# Single-residue swaps in a minibinder against a YecA family protein from Gammaproteobacteria

Target, YecA family protein: MDFDQMNEALKAHPELESPSFLQGMLVGLMCGDSDLKEAAWIKRILEEAGVKSVKESFLVLLHELYLESDKTLNGSGFELTMCLPEENEDLPWRAAMLGQWCEGFLYGMGLAGQSEQKLKGDVAELFRDFGDIARIEIDGLDEAGEQEESDFMELIEFVKIGVLTINEELNPVEGSPIMMQDAPTDTLH

Starting minibinder, the first parent: MSKKEEIKELKEEVRKLLKKVLELLKENDIDIDDLELKELLIEVIDDIKNVPEEYKDEEDILNALRFIKFRLETLIFLIENEIEEKRRR

Computed backbone of the complex, before any changes:
Amino acid sequence: MDFDQMNEALKAHPELESPSFLQGMLVGLMCGDSDLKEAAWIKRILEEAGVKSVKESFLVLLHELYLESDKTLNGSGFELTMCLPEENEDLPWRAAMLGQWCEGFLYGMGLAGQSEQKLKGDVAELFRDFGDIARIEIDGLDEAGEQEESDFMELIEFVKIGVLTINEELNPVEGSPIMMQDAPTDTLH
Amino acid sequence: MSKKEEIKELKEEVRKLLKKVLELLKENDIDIDDLELKELLIEVIDDIKNVPEEYKDEEDILNALRFIKFRLETLIFLIENEIEEKRRR
Repeated sequence: MDFDQMNEALKAHPELESPSFLQGMLVGLMCGDSDLKEAAWIKRILEEAGVKSVKESFLVLLHELYLESDKTLNGSGFELTMCLPEENEDLPWRAAMLGQWCEGFLYGMGLAGQSEQKLKGDVAELFRDFGDIARIEIDGLDEAGEQEESDFMELIEFVKIGVLTINEELNPVEGSPIMMQDAPTDTLH
Repeated sequence: MSKKEEIKELKEEVRKLLKKVLELLKENDIDIDDLELKELLIEVIDDIKNVPEEYKDEEDILNALRFIKFRLETLIFLIENEIEEKRRR
């Protein structure tokens, strides 16, 4: 999904936060509700936007975001593709959008009935960490150098791995590949 | 399920959803123009008519029907919201 294309479309819908928030919310819903339907997500978006009508061009973008997110979260790869600004954009902007993505994710998990209090161990800790990222201070990032860029890329990877960990824990599949593959032999049957 | 069976099921779902859109508008005296949804409905109806002519590959047909279904579900949701709002007045 092209962040800039969706961000331009959202200018007509000021009640919606950002493309990063929308995708975060979608992925949070997917993790928290394995039976999520596309129509349920769109209904929430339209309620948040407070609109009585919608253009087909906006629906095209939402549909594409849904399909890409479903494919990357539930596909065979170990890579979640996040809707964030291009790597050549300023770090404060990119960091703000990562925060928006995490805020959206927690919101979507909450809509699905999940909360920090219901979750255990590593998943509950990831919930708290995502909350910290959502509140990340961006002051001073406008003077970012190589170290700040490297730290940010590590943070992105942390979020990607965290989402996949949460999804695997809440929606296990036969032969769960990521969480169990680090052990050469598992005696759990 | 085969793609042919899935296409058949989606076509039937699309037919039912379009019927529901039209019934909601008629039964509740909703003017689709007043809701600013007429263009969306026309585009959906045009796409329904054109699916057999525009696509040869079964996967492309399925993708087109899925997007048609998505737009019809959106229309139903927005029309039902207007019905509820009118009931409160």

The complexes were modelled, and whether each swap strengthened, weakened or preserved binding was also computed, not measured.

## Leu35 to Phe

Leu35 sat in the binder loop before helix 2, where it made only marginal contact with the target's Lys52 and Ser53. The swap to Phe was disfavored by the calculation, and the parent stayed as it was. Phe35 held no steady contact with the target. The larger aromatic ring may have suited this edge of the interface poorly, although so little contact was lost that the contacts explain the result only in part.

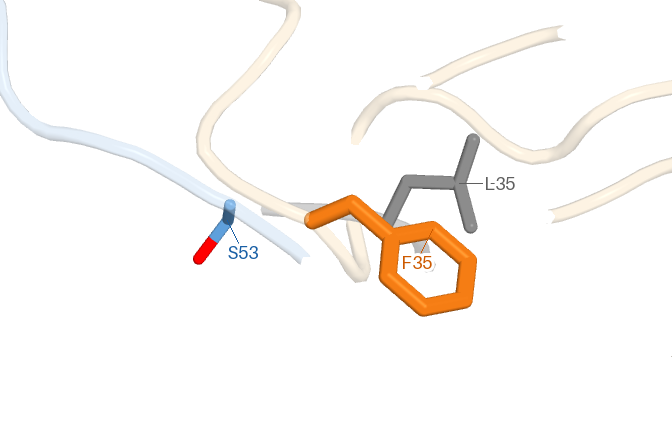
Close-up of Leu35 to Phe, with the old side chain in gray, the new one in orange and the target's Ser53 in blue. In every panel, a dashed line is a polar contact in that particular model; the text counts only contacts that most of the models share.

## Leu78 to Phe

Leu78, on binder helix 3, rested against the target's Leu46, Lys52 and Ser53. With Phe in its place, predicted affinity was lower, so Leu78 was retained. The mutant nevertheless touched more of the target: Phe78 kept all three contacts and added Val51 and Val54. The contact list therefore does not explain the loss.

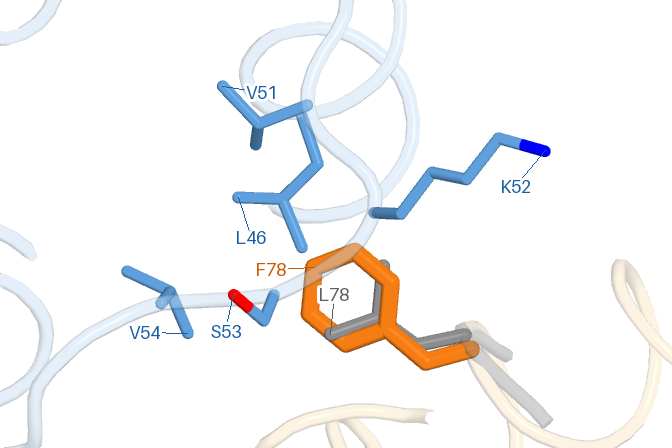
Close-up of Leu78 to Phe, with the target's Leu46, Val51, Lys52, Ser53 and Val54.

## Phe77 to Trp

Phe77, also on helix 3, lay over the target's Lys43, Leu46 and Glu47. The swap to Trp was predicted to destabilize the complex, and the parent was not changed. Trp77 touched the same three residues, but two neighbors lost contacts: Glu73 with the target's Ala39, and Leu78 with its Leu46. The bulkier Trp probably disturbed the packing around it.

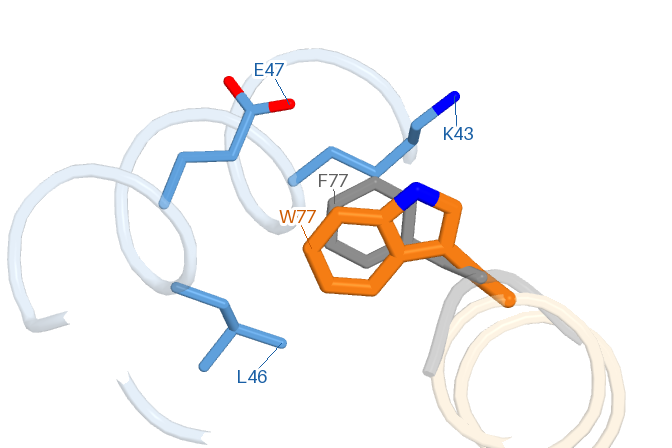
Close-up of Phe77 to Trp, with the target's Lys43, Leu46 and Glu47.

## Leu78 to Ala

This mutant cut the Leu78 side chain back to a single methyl group, putting at stake its contacts with the target's Leu46, Lys52 and Ser53. The calculation strongly disfavored it, and Leu78 remained in the parent. The model could not place the mutant reliably on the target, so no new contacts can be described. The likely reason is the loss of hydrophobic bulk, which Ala is too small to replace.

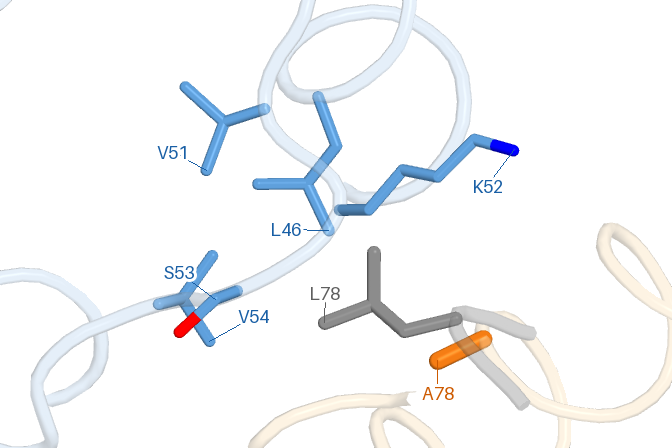
Close-up of Leu78 to Ala, with the target's Leu46, Val51, Lys52, Ser53 and Val54.

## Glu73 to Tyr

Glu73 on helix 3 touched the target through Ala39 alone. Replacing it with Tyr left predicted affinity about level, and the parent kept Glu73. Tyr73 also met Ala39, while the binder's neighboring Phe70 gained a contact with the target's Leu62. A single small contact partner probably offered little for either side chain to exploit.

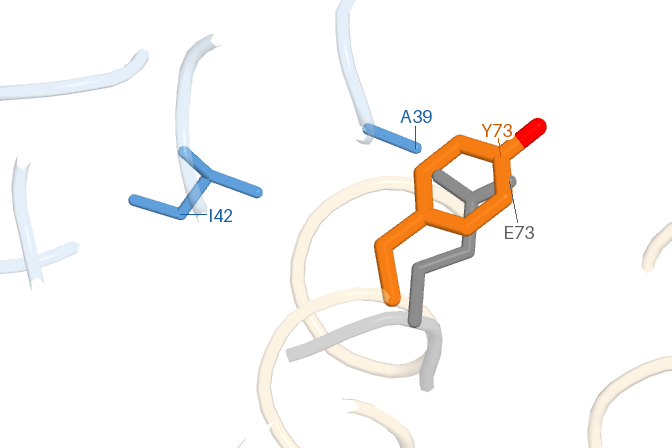
Close-up of Glu73 to Tyr, with the target's Ala39 and Ile42.

## Phe67 to Trp

Phe67, near the start of helix 3, packed among the target's Leu59, Val60 and His63. The Trp mutant had lower predicted affinity than the parent, which went forward unaltered. Trp67 reached the same three residues, but Phe70 no longer touched the target's His63. The larger ring system may have crowded that neighbor.

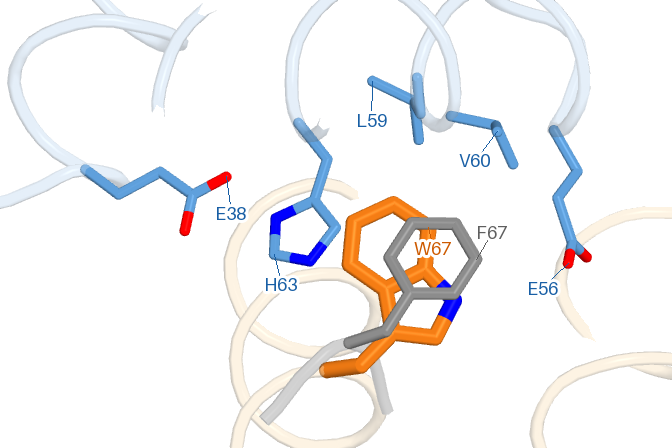
Close-up of Phe67 to Trp, with the target's Glu38, Glu56, Leu59, Val60 and His63.

## Phe70 to Arg

Phe70 occupied the middle of the helix 3 face, in contact with the target's Glu38, Ile42, Leu59 and His63. The swap to Arg was predicted to destabilize the complex severely, and Phe70 stayed. No dependable placement of the mutant emerged, so its contacts are unknown. Arg is charged, and a charge is costly to bury beside nonpolar residues such as Ile42 and Leu59. The nearby acidic Glu38 was apparently not enough to compensate.

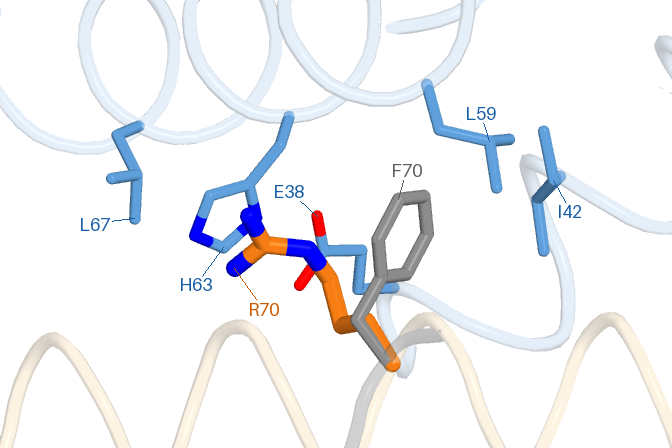
Close-up of Phe70 to Arg, laid onto the earlier design's pose, with the target's Glu38, Ile42, Leu59, His63 and Leu67.

## Phe70 to Leu

Here the same Phe70, with its contacts to the target's Glu38, Ile42, Leu59 and His63, was exchanged for a smaller, nonaromatic side chain. The calculation strongly favored this swap, and Leu70 was carried forward in a new parent. Leu70 touched Glu38, Ala39, Ile42 and His63, giving up Leu59 and gaining Ala39. Elsewhere, the binder's Arg89 came near the target's Lys52, a pairing of like charges that would not be expected to help. The smaller hydrophobic side chain probably fitted this site better than the ring.

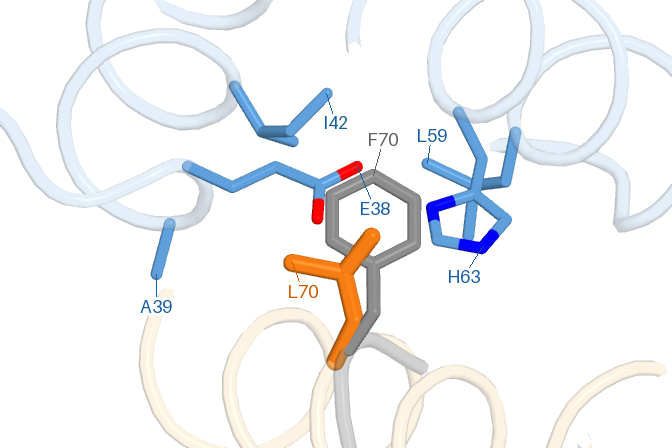
Close-up of Phe70 to Leu, with the target's Glu38, Ala39, Ile42, Leu59 and His63.

## Leu78 to Phe, with Leu70 in the parent

The earlier swap was repeated in the new background, where Leu78 still rested on the target's Leu46, Lys52 and Ser53. It was again disfavored, and Leu78 was kept. Phe78 once more added Val51 and Val54 to those contacts, and Arg89 moved away from the target's Lys52. Neither change accounts for a lower predicted affinity, so the contacts leave this result unexplained too.

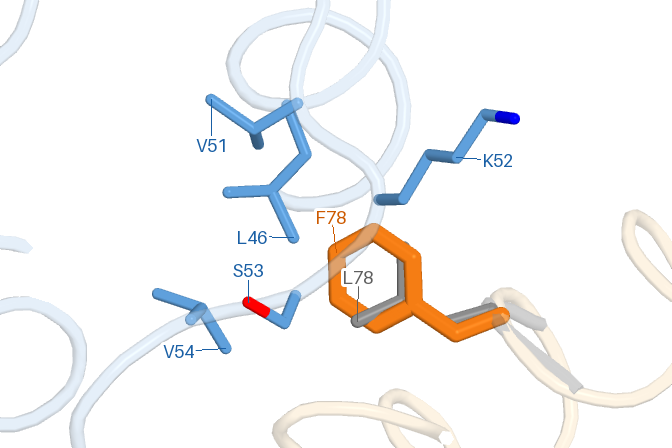
Close-up of Leu78 to Phe in the Leu70 parent, with the target's Leu46, Val51, Lys52, Ser53 and Val54.

## Leu70 to Gln

Leu70 now lay against the target's Glu38, Ala39, Ile42 and His63. Changing it to Gln was predicted to be highly destabilizing, and the parent retained Leu70. The mutant could not be positioned with confidence, leaving no contacts to compare. Gln is not much larger than Leu but is polar, so the likely cost was placing an amide where a hydrophobic side chain had been.

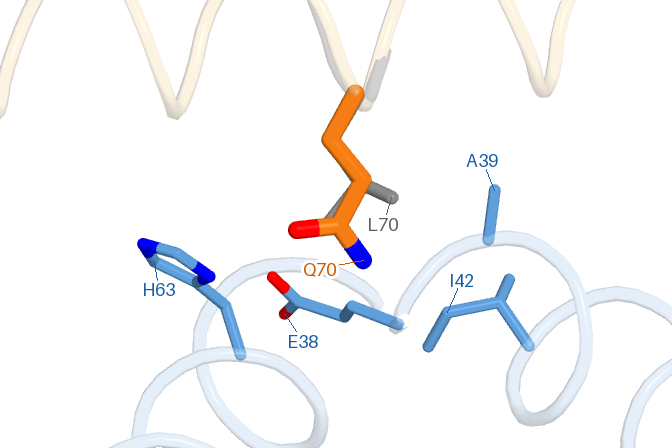
Close-up of Leu70 to Gln, laid onto the earlier design's pose, with the target's Glu38, Ala39, Ile42 and His63.

## Glu36 to Asp

Glu36, in the loop before helix 2, only grazed the target's Ser53. Predicted affinity was essentially unchanged by the swap to Asp, and Glu36 stayed in the parent. Asp36 made slight contact with Ser53 and also with Lys55. The negative charge was preserved and the contacts were marginal both before and after, which probably explains the small effect.

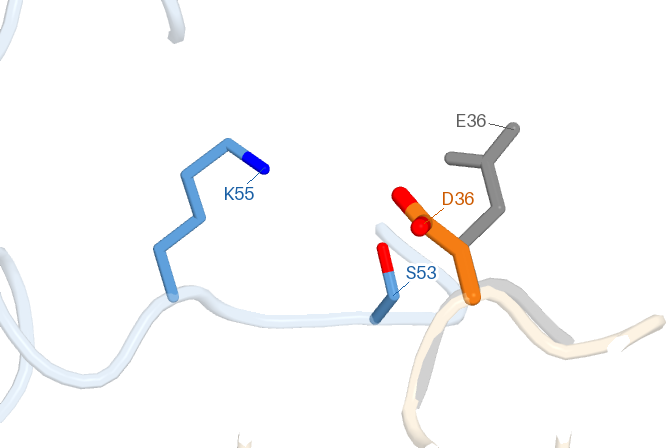
Close-up of Glu36 to Asp, with the target's Ser53 and Lys55.

## Glu85 to Phe

Glu85, toward the end of helix 3, formed a salt bridge with the target's Lys52. Its replacement by Phe was neutral in the calculation, and the parent was left alone. Phe85 lost the salt bridge and only brushed Lys52, while the like-charged approach of Arg89 to Lys52 also disappeared. The salt bridge therefore seems to have contributed little overall to predicted binding.

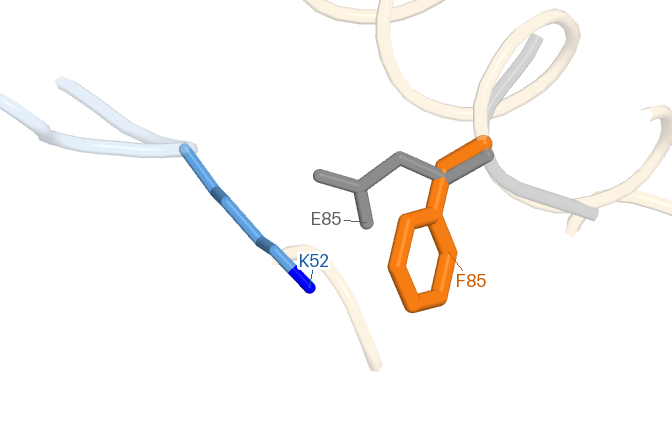
Close-up of Glu85 to Phe, with the target's Lys52.

## Leu78 to Met

This mutant tested another hydrophobic side chain in place of Leu78, which contacted the target's Leu46, Lys52 and Ser53. Predicted affinity was far lower, and Leu78 was again retained. Met78 touched Ser53 and Val54 but lost Leu46 and Lys52. Met is hydrophobic but more flexible than Leu, and may have held this part of the surface less well.

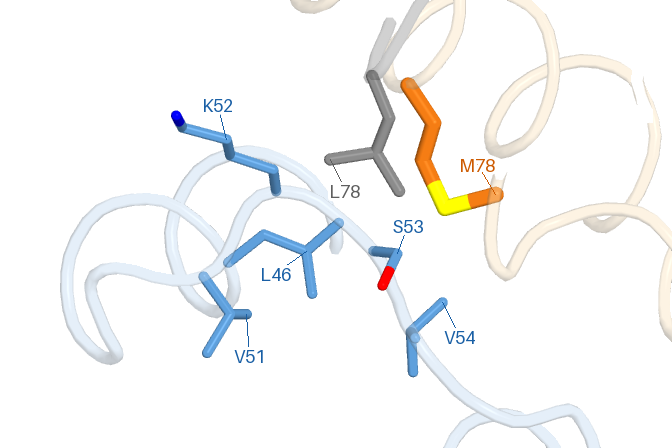
Close-up of Leu78 to Met, with the target's Leu46, Val51, Lys52, Ser53 and Val54.

## Glu85 to Tyr

The salt bridge between Glu85 and the target's Lys52 was removed a second time, now with an aromatic residue carrying a hydroxyl group. The calculation placed this mutant level with the parent, which kept Glu85. Tyr85 made only a fleeting contact with Lys52, and Arg89 no longer sat near that lysine. As with Phe, losing the salt bridge had little predicted cost.

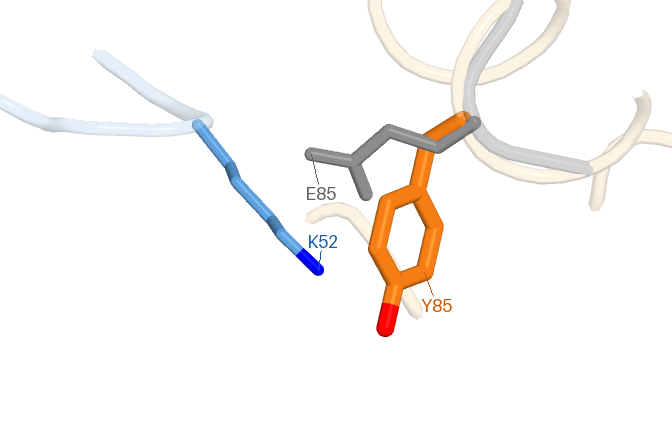
Close-up of Glu85 to Tyr, with the target's Lys52.

## Thr74 to Ile

Thr74, one helical turn beyond Leu70 on helix 3, touched only the target's Leu59. The swap to Ile was predicted to stabilize the complex, and Ile74 joined Leu70 in the parent. Ile74 kept Leu59 and added Ile42. Replacing a hydroxyl group with a larger, fully hydrophobic side chain probably suited these two nonpolar target residues.

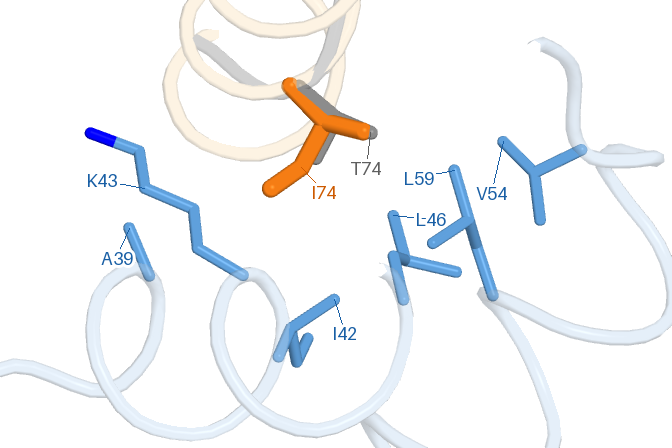
Close-up of Thr74 to Ile, with the target's Ala39, Ile42, Lys43, Leu46, Val54 and Leu59.

## Leu78 to Phe, with Leu70 and Ile74 in the parent

In this parent, Leu78 contacted the target's Lys52, Ser53 and Val54. The Phe swap now left predicted affinity about the same, and Leu78 was not replaced. Phe78 added Leu46 and Val51, and Ile74 also gained contact with Leu46. The extra hydrophobic contact around Leu46 may have offset the penalty seen in the earlier backgrounds, though that remains uncertain.

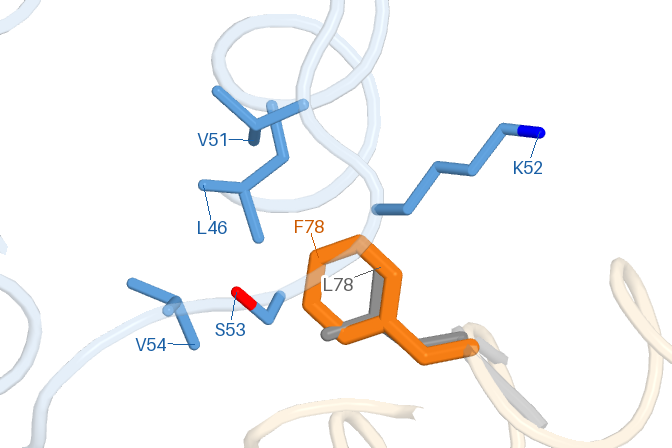
Close-up of Leu78 to Phe in the Leu70 and Ile74 parent, with the target's Leu46, Val51, Lys52, Ser53 and Val54.

## Leu70 to Tyr

Leu70 still lay against the target's Glu38, Ala39, Ile42 and His63. Its replacement by Tyr was strongly disfavored, so the parent stood. Tyr70 kept those contacts, added Leu59 and formed a side-chain hydrogen bond to the backbone of Leu59. Arg71 also gained contact with Leu59, but Leu78 lost Ser53 and Val54. The larger, more polar Tyr probably fitted poorly, at the expense of packing elsewhere.

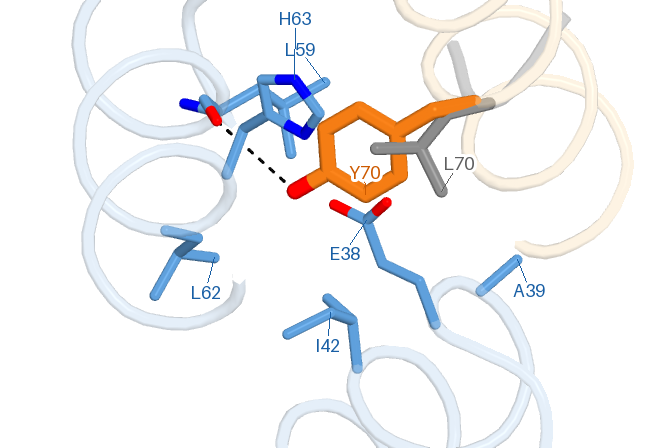
Close-up of Leu70 to Tyr, with the target's Glu38, Ala39, Ile42, Leu59, Leu62 and His63.

## Best design and what this target wants

The overall best design carried two swaps, Phe70 to Leu and Thr74 to Ile, and its predicted affinity was far higher than that of the starting minibinder.

Final minibinder: MSKKEEIKELKEEVRKLLKKVLELLKENDIDIDDLELKELLIEVIDDIKNVPEEYKDEEDILNALRFIKLRLEILIFLIENEIEEKRRR

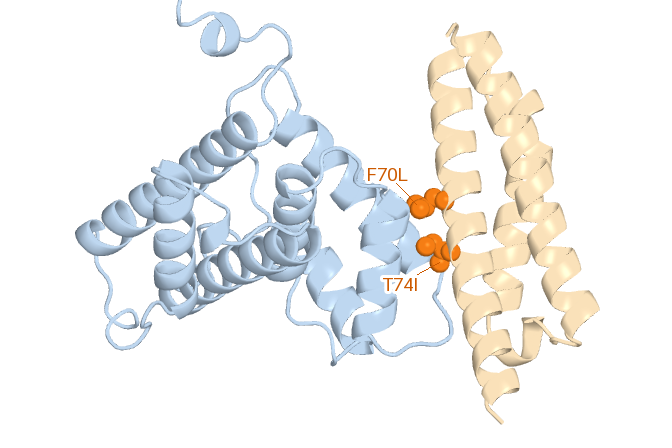
The whole final complex, with the target in pale blue, the binder in pale orange and the side chains that differ from the start as orange spheres.

The predictions favored a hydrophobic face on binder helix 3, set against the target's helices and the loop around Lys52 to Val54. Position 70 mattered most among those tested: it called for a compact hydrophobic side chain, with Leu far ahead of Phe, while Arg, Gln and Tyr were strongly disfavored. Position 74 favored Ile over Thr beside the target's Ile42 and Leu59.

Position 78 needed a substantial hydrophobic side chain, and Leu was the safest choice. Ala and Met were strongly disfavored, whereas the penalty for Phe depended on the background and vanished once Ile74 was present. At positions 67 and 77, Phe was preferred to the larger Trp, the only alternative tried at either.

The edges were more tolerant. Position 73 accepted Glu or Tyr, position 36 accepted Glu or Asp, and position 85 accepted Glu, Phe or Tyr, so the salt bridge to the target's Lys52 appeared dispensable. Position 35 favored Leu over Phe. Arg71 paired with the target's Glu56 throughout the modelled parents but was never varied, so its importance remains untested.

The main things to avoid were polar or charged side chains at position 70, oversized rings along the helix 3 face, and the assumption that more contacts mean tighter binding: Tyr70 gained contacts and a hydrogen bond, yet its predicted affinity fell sharply.